# Substitutions in an antibody Fv directed at RecX

The binder covered a largely helical surface of the regulatory protein RecX from Actinomycetota. Charged and polar side chains lined the helices, and a short loop between them led to a phenylalanine. All structures and binding effects described here came from computation, not experiment.

RecX sequence: MAHLKKRGIEDDIAHATIFRLQEAGLINDAEFAKAWTQSRHNSKKLSKRIIAGELRVRGVDQNSIDEALEEIDSEDEYRMAFSLAMKKYATMSRLEADVQIRRIQSLLQRKGFGFDIIGRVIRELDIHSGEQR

Starting Fv: VH: EVQLVESGGGLVQPGGSLRLSCAASGFTFSDYYMHWVRQAPGKGLEWVASIFQDGSRTYYADSVKGRFTISADTSKNTAYLQMNSLRAEDTAVYYCARLEFPEDPDHDYWGQGTLVTVSS VL: DIQMTQSPSSLSASVGDRVTITCRASQSIGLSLAWYQQKPGKAPKLLIYSASKLQSGVPSRFSGSRSGTDFTLTISSLQPEDFATYYCQQRLVLPLTFGQGTKVEIK

Modelled complex:
């Protein structure tokens, strides 16, 4: 808990600093896109698709967006999705397996993860009702 | 009442093009995947393409990659399938469907289908 | 890709019979399995979701079960309106894949 509180304060400072640098003209769109992407991905666990949307709304050109997002590989995105799913799963021990699966899928979909990542996470969690032979 | 209605099917020659539409009513066209599934005459069901409703993610079956393009217009609650370079094996009834990862299973919906015939 | 192997491809049965249709996934899909009924000229109709859950409005004579990657649709007492083609479908990963279908015919 103390580590998460400290990290949250540092992330807020980083976001504000990135904004101030762009406002002052001290960083260009490409530099802003990279800094923003790393901050949003690492601190808020946002997917590449959501980060791309944030950058487009701010008027960043597509080449700068693409370059910034290339630094996030598919395994990192999977690990982030899996971490979120595990946290959600831990809160649902009393629910039936089909409900657990659907809620995890809904969470990951709302966070902007793709069908391929979501399916992989659900398979790796290996959630079932205990129906075995 | 939730409805999905396909349109735009018809007869077309090999190499031709068609655009299918899937008009949705009775729910907001957002935050869900829409799918196109086809069924050749006398055959089973085959997935064709999927789109996340804001257009940010699209997926295609290998059999149609490079020839078909799925898109959506959230302001019209409509999904589209642009089919180019059509072949005889694309002849099928095309269904649009909302097949969800929802907490509410009542959100699984199919349209009535629209027939595409690719023939000389 | 996950292959869905459905059997039998067809069967003949009488009203009142117990009918069993099976579907095997080539890889683990957990509970992400649906069963559909389709009549000629109509769209597929969802019967069972999450392997064993009965869709609203579907008669209780329909049931689904899972053992590992093996899934079963059972009709406990076949009715005249149950003569149709049945499909299983996995919906965990793309491509979404269907069994080849089972045609249930009146004897």
């Amino acid at each position: 808990m103390a580590h998460l509180k400290k990290r949250g304060i540092e992330d807020d400072i980083a976001h504000a600093t990135i904004f101030r640098l762009q406002e002052a003209g001290l960083i260009n769109d490409a530099e802003f896109a990279k800094a923003w992407t790393q901050s949003r991905h690492n601190s808020k666990k946002l997917s590449k698709r959501i980060i791309a949307g944030e950058l487009r709304v701010r008027g960043v050109d597509q080449n700068s967006i693409d370059e910034a997002l290339e630094e996030i590989d598919s395994e990192d995105e999977y690990r982030m999705a899996f971490s979120l799913a595990m946290k959600k799963y831990a809160t649902m021990s009393r629910l039936e397996a089909d409900v657990q699966i659907r809620r995890i899928q809904s969470l990951l979909q709302r966070k902007g993860f793709g069908f391929d990542i979501i399916g992989r996470v659900i398979r790796e969690l290996d959630i079932h009702s205990g129906e075995q032979r | 009442e939730v409805q999905l209605v396909e349109s735009g099917g018809g007869l077309v020659q090999p190499g031709g093009s068609l655009r299918l539409s899937c008009a949705a009513s009775g729910f907001t066209f957002s935050d869900y995947y829409m799918h196109w599934v086809r069924q050749a005459p006398g055959k089973g069901l085959e997935w064709v393409a999927s789109i996340f409703q804001d257009g940010s993610r699209t997926y295609y079956a290998d059999s149609v990659k490079g020839r078909f393009t799925i898109s959506a217009d959230t302001s019209k609650n409509t999904a589209y399938l642009q089919m180019n370079s059509l072949r005889a094996e694309d002849t099928a009834v095309y269904y649009c469907a909302r097949l969800e990862f929802p907490e509410d299973p009542d959100h699984d919906y199919w349209g009535q289908g629209t027939l595409v015939t690719v023939s000389s | 890709d996950i292959q869905m192997t459905q059997s039998p491809s067809s069967l003949s049965a009488s009203v009142g019979d117990r009918v069993t249709i099976t579907c095997r996934a080539s890889q683990s899909i957990g509970l992400s399995l649906a069963w559909y009924q389709q009549k000629p000229g109509k769209a597929p109709k969802l019967l069972i979701y999450s392997a064993s859950k009965l869709q609203s409005g579907v008669p209780s004579r329909f049931s689904g079960s899972r053992s590992g990657t093996d899934f079963t649709l059972t009709i406990s007492s076949l009715q005249p309106e149950d003569f149709a083609t049945y499909y299983c479908q996995q919906r965990l990963v793309l491509p979404l894949t269907f069994g080849q279908g089972t045609k249930v015919e009146i004897k």

Numbering is sequential along each chain rather than following an antibody scheme. Binder residues are labelled VH or VL, and unlabelled residues belong to RecX. Initially, VH lay over Q109 and the stretch from G112 to F115, while VL reached D98, I101, G119 and I122.

## VH F to E at position 101 and VL L to F at position 96

The first variant combined F to E at VH position 101 with L to F at VL position 96, and was predicted to strengthen binding greatly. In CDR-H3, VH F101 had touched Q105 and F115, with a backbone hydrogen bond to S106; of these, the glutamate kept only Q105. In CDR-L3, VL F96 packed against F115, which the leucine had merely grazed.

Elsewhere, VH H35 reached F115, and VH Y32 and VH E100 engaged R110, while VH F52 left Q109 and VL K53 left E96 and D98. Better enclosure of F115 may have helped, although neither substitution was tested alone. Both were carried forward.

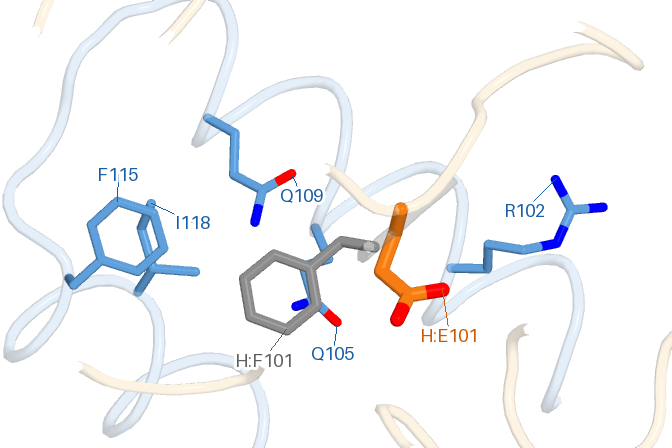
VH F to E at position 101 is shown near Q105, Q109 and F115, with the old side chain gray, the new one orange and target residues blue. In every panel, a dashed line is a polar contact in that particular model; some don't hold up in repeat predictions, and the text doesn't count them.

## VH Y to G at position 59 and VL Y to D at position 49

Changing Y to G at VH position 59 and Y to D at VL position 49 gave a far poorer predicted binder. VH Y59 had packed on F115 and hydrogen-bonded to its backbone, while the framework residue VL Y49 had rested against R102. The variant could not be placed reliably, perhaps because two broad aromatic surfaces had disappeared together.

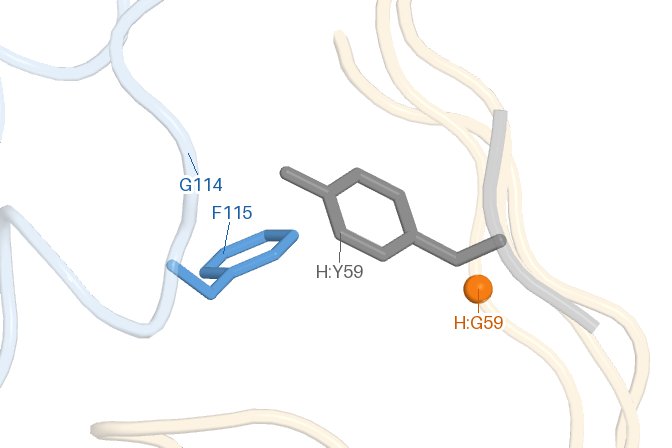
VH Y to G at position 59 is shown beside G114 and F115.

## VH Y to W at position 32 and Y to S at position 33

Two CDR-H1 substitutions, Y to W at VH position 32 and Y to S at VH position 33, were computed to be highly unfavorable. VH Y32 had lain against R110, and VH Y33 had contacted F115 and hydrogen-bonded to the F113 backbone. Serine was probably too short for that double role, but no dependable complex emerged to check this.

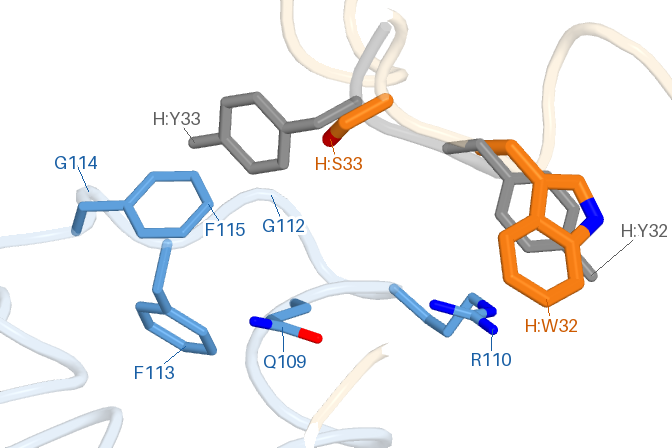
VH Y to W at position 32 and Y to S at position 33 are overlaid on the earlier pose near R110, F113 and F115.

## VL L to F at position 92

With L to F at VL position 92, the variant scored far below the best design so far. The leucine had fitted against G119 and I122. A glycine lets a neighbor approach its helix closely, and the larger, rigid ring may not have fitted there, though its placement remained uncertain.

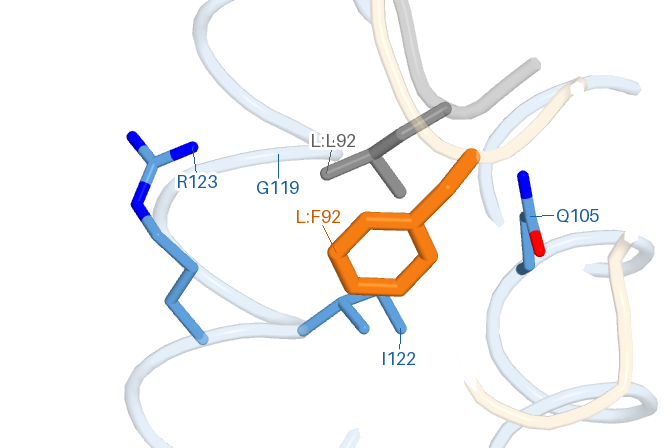
VL L to F at position 92 is shown near G119, I122 and R123.

## VL L to I at position 94

Substituting L to I at VL position 94 was predicted to weaken binding. Both isomers packed on F115, so the contacts did not explain the difference. Branching closer to the backbone may have made the fit less comfortable.

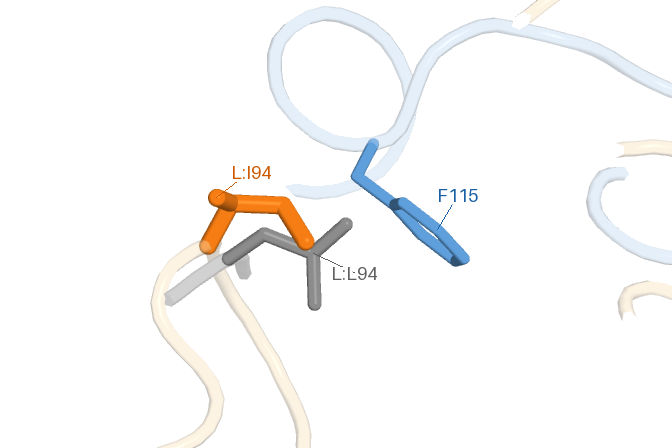
VL L to I at position 94 is shown against F115.

## VH E to F at position 100 and VL R to S at position 91

Pairing E to F at VH position 100 with R to S at VL position 91 sharply weakened predicted binding. VH E100 had formed a salt bridge with R110, whereas the phenylalanine lay against R102. VL S91 lost the arginine's faint contact with Q105 and Q109.

The Fv shifted, separating VH Y32 and VH F52 from R110 and breaking the bond from VH Y33 to F113. The salt bridge may have helped hold the Fv in register.

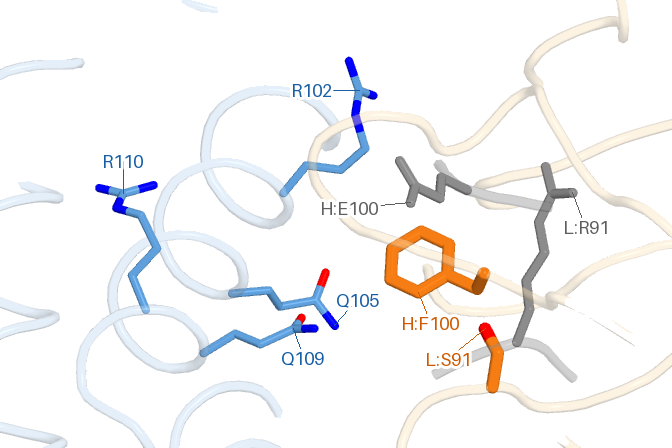
VH E to F at position 100 and VL R to S at position 91 are shown with R102, Q105, Q109 and R110.

## VH Y to N at position 32 and VL F to S at position 96

The variant carrying Y to N at VH position 32 and F to S at VL position 96 was a much poorer predicted binder. Small polar groups replaced the rings that had covered R110 and F115, respectively. No trustworthy arrangement was found, and either loss could have been responsible.

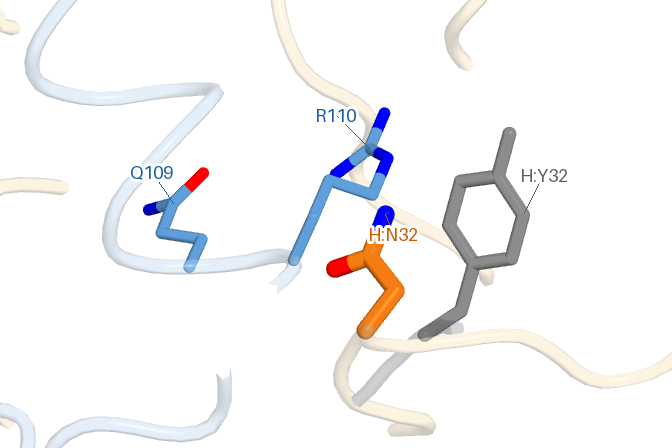
VH Y to N at position 32 is superimposed on the earlier pose beside Q109 and R110.

## VH E to N at position 101 and VL L to M at position 94

Together, E to N at VH position 101 and L to M at VL position 94 were computed to be unfavorable. The asparagine traded packing on Q105 for a hydrogen bond to S106, and the methionine stayed on F115. VL S50 gained contact with R102, but VH Y32 and VH F52 left R110, and VH H35 left F115. The gains apparently did not repay the lost packing.

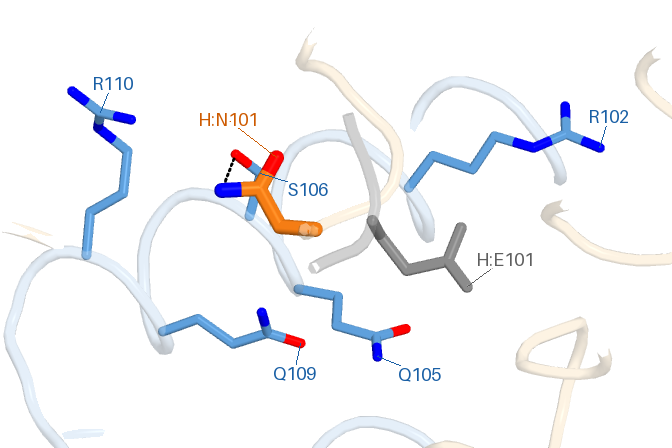
VH E to N at position 101 is shown near Q105, S106 and R110.

## VH F to L at position 52 and VL V to S at position 93

Predicted binding fell steeply with F to L at VH position 52 and V to S at VL position 93. In CDR-H2, VH F52 had covered R110 and G112, while VL V93 had only brushed F115, G119 and R123. Losing the ring seemed the likelier cause, but the variant's geometry was too uncertain to tell.

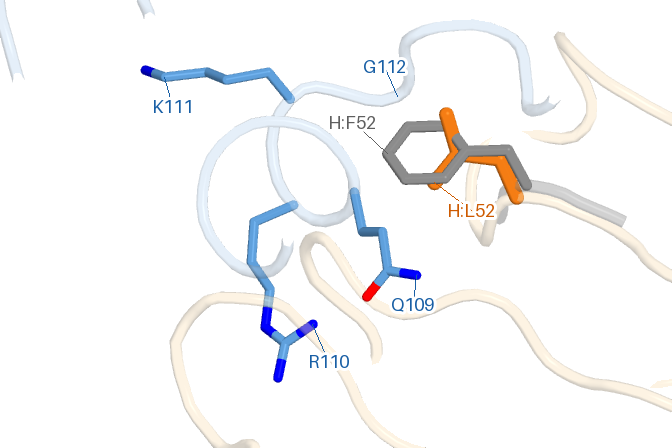
VH F to L at position 52 is laid onto the earlier pose near R110, K111 and G112.

## VL G to S at position 30 and K to R at position 53

Introducing G to S at VL position 30 and K to R at VL position 53 was predicted to strengthen binding. In CDR-L1, the glycine had scarcely reached D126, whereas the serine packed against it and formed a hydrogen bond, a natural role for a hydroxyl beside a carboxylate. In CDR-L2, the arginine made salt bridges with E96 and D98, where the lysine had lacked a stable partner. VL L31 also gained packing on I101. This variant became the best design so far.

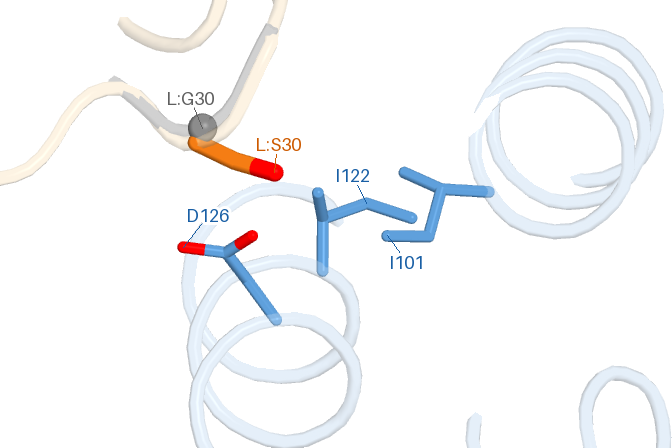
VL G to S at position 30 is shown with I101, I122 and D126.

## VL R to G at position 53

A further substitution, R to G at VL position 53, scored above the best design so far and was retained. It removed the salt bridges with E96 and D98 and put no lasting contact in their place, so the contacts did not account for the gain. Exposed ion pairs may barely repay the cost of shedding water and immobilizing a long side chain. The result suggested, without proving, that VL S30 had supplied the preceding improvement.

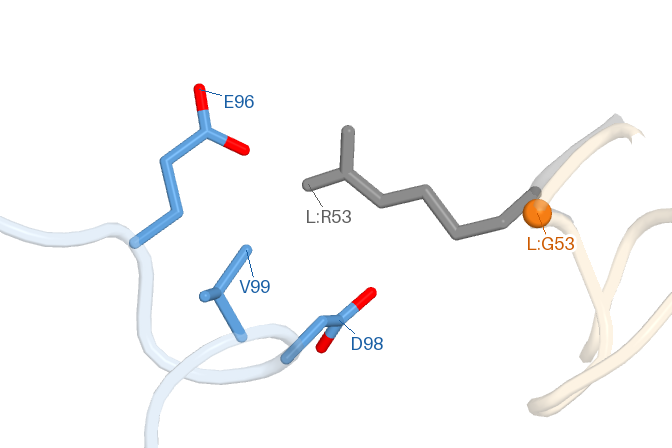
VL R to G at position 53 is shown near E96, D98 and V99.

## VL L to Q at position 31 and Y to K at position 49

Combining L to Q at VL position 31 with Y to K at VL position 49 produced a poorer predicted binder. The glutamine kept the leucine's contact with I101 and exchanged packing on D98 for a hydrogen bond to its backbone. The lysine lost the tyrosine's contact with R102, possibly through charge repulsion. VH E101 also left Q105, and VH P102 lost its backbone hydrogen bond to R102.

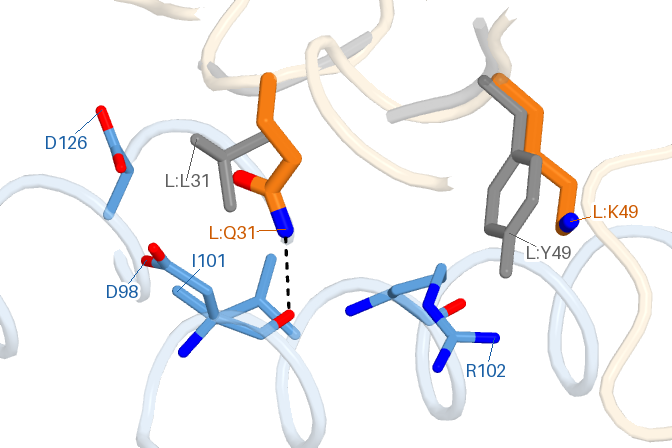
VL L to Q at position 31 and Y to K at position 49 are shown with D98, I101 and R102.

## VH Y to D at position 32 and F to H at position 52

The substitutions Y to D at VH position 32 and F to H at VH position 52 lowered predicted affinity. Despite its complementary charge, the aspartate only skimmed Q109 and R110, giving up the tyrosine's packing on R110. The histidine retained G112 but lost R110 and K111, and VH Y33 stopped packing on G112. This patch seemed to prefer broad rings to smaller polar groups.

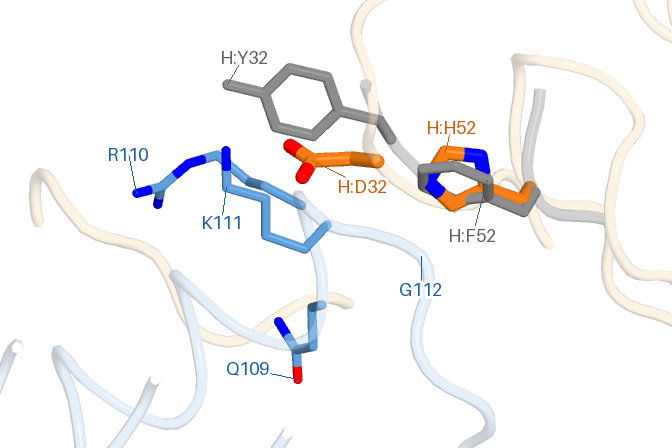
VH Y to D at position 32 and F to H at position 52 are shown beside Q109 through G112.

## VH Y to N at position 33

On its own, Y to N at VH position 33 was computed to be strongly unfavorable. The tyrosine had hydrogen-bonded to the backbones of G112 and F113 while packing on G112 and F115. The asparagine bonded to Q109 instead, and the Fv moved: VH Y32 left R110, and VH F52 slid from R110 and G112 to F115. The tyrosine's combination of ring and distant hydroxyl thus appeared to anchor the loop.

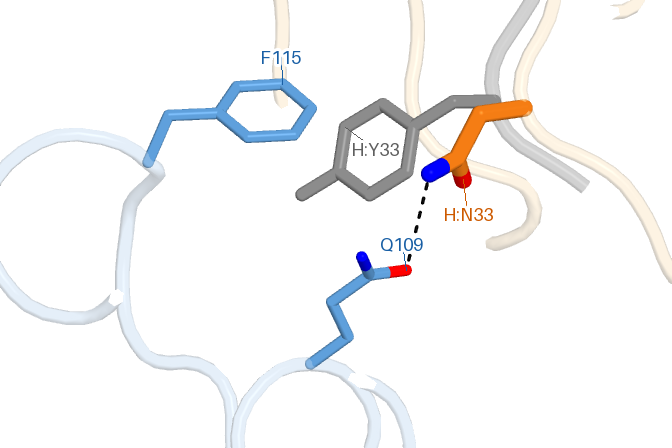
VH Y to N at position 33 is shown near Q109 and F115, with the old binder laid onto the new pose.

## VH F to L at position 52 and R to F at position 57

With F to L at VH position 52 and R to F at VH position 57, the variant scored far below the best design so far. The leucine abandoned R110, K111 and G112 and hardly reached R49. VH R57 had lain along G112 to G114, forming a salt bridge with E77 and a hydrogen bond to the G112 backbone. Phenylalanine could make neither bond and packed on K48, R49 and G112. New links from VH D54 to R49 and VL Q27 to R123 apparently did not compensate.

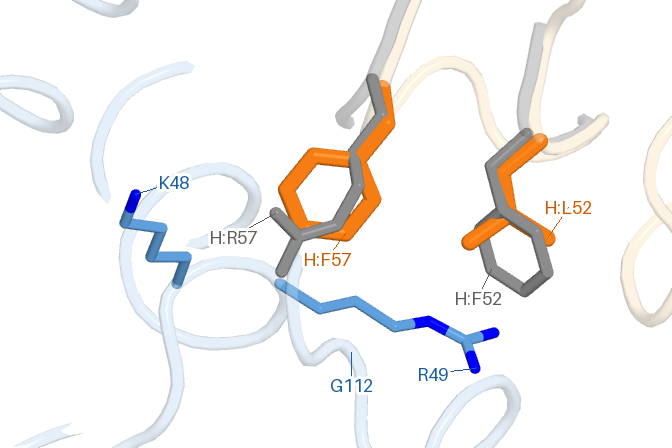
VH F to L at position 52 and R to F at position 57 are shown near K48, R49 and G112, with the old binder fitted onto the new pose.

## What RecX asks of a binder

The best design overall carried F to E at VH position 101, along with G to S at position 30, K to G at position 53 and L to F at position 96 in VL. It scored far above the start, although its modelled interface was only moderately certain.

Final Fv: VH: EVQLVESGGGLVQPGGSLRLSCAASGFTFSDYYMHWVRQAPGKGLEWVASIFQDGSRTYYADSVKGRFTISADTSKNTAYLQMNSLRAEDTAVYYCARLEEPEDPDHDYWGQGTLVTVSS VL: DIQMTQSPSSLSASVGDRVTITCRASQSISLSLAWYQQKPGKAPKLLIYSASGLQSGVPSRFSGSRSGTDFTLTISSLQPEDFATYYCQQRLVLPFTFGQGTKVEIK

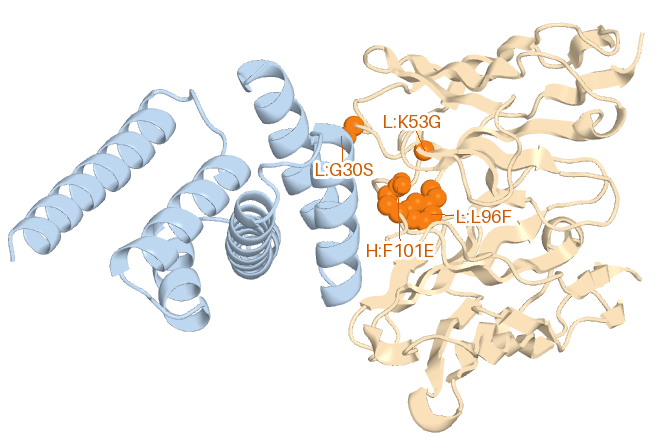
The final complex is shown with RecX pale blue, the Fv pale orange and side chains that differ from the start as orange spheres.

The predictions favored surrounding F115 with VH Y33, VH H35, VH Y59, VL L94 and VL F96, and binding the adjoining loop backbone through VH Y33, VH Y59 and VH R57, which also paired with E77. At R110, they favored the rings of VH Y32 and VH F52 beside the acidic VH E100. Along the helices, the preferred design placed VH E101 on Q105, VL Y49 on R102, VL L31 on I101, VL L92 on G119 and I122, and the small hydroxyl of VL S30 at D126.

Single substitutions argued against asparagine at VH position 33, phenylalanine at VL position 92 and isoleucine at VL position 94, and preferred glycine to arginine at VL position 53. The other preferences rested on paired substitutions or modelled contacts and were less certain. Overall, the predictions favored preserving the packing around R110 and F115 over trading it for extra hydrogen bonds or peripheral salt bridges.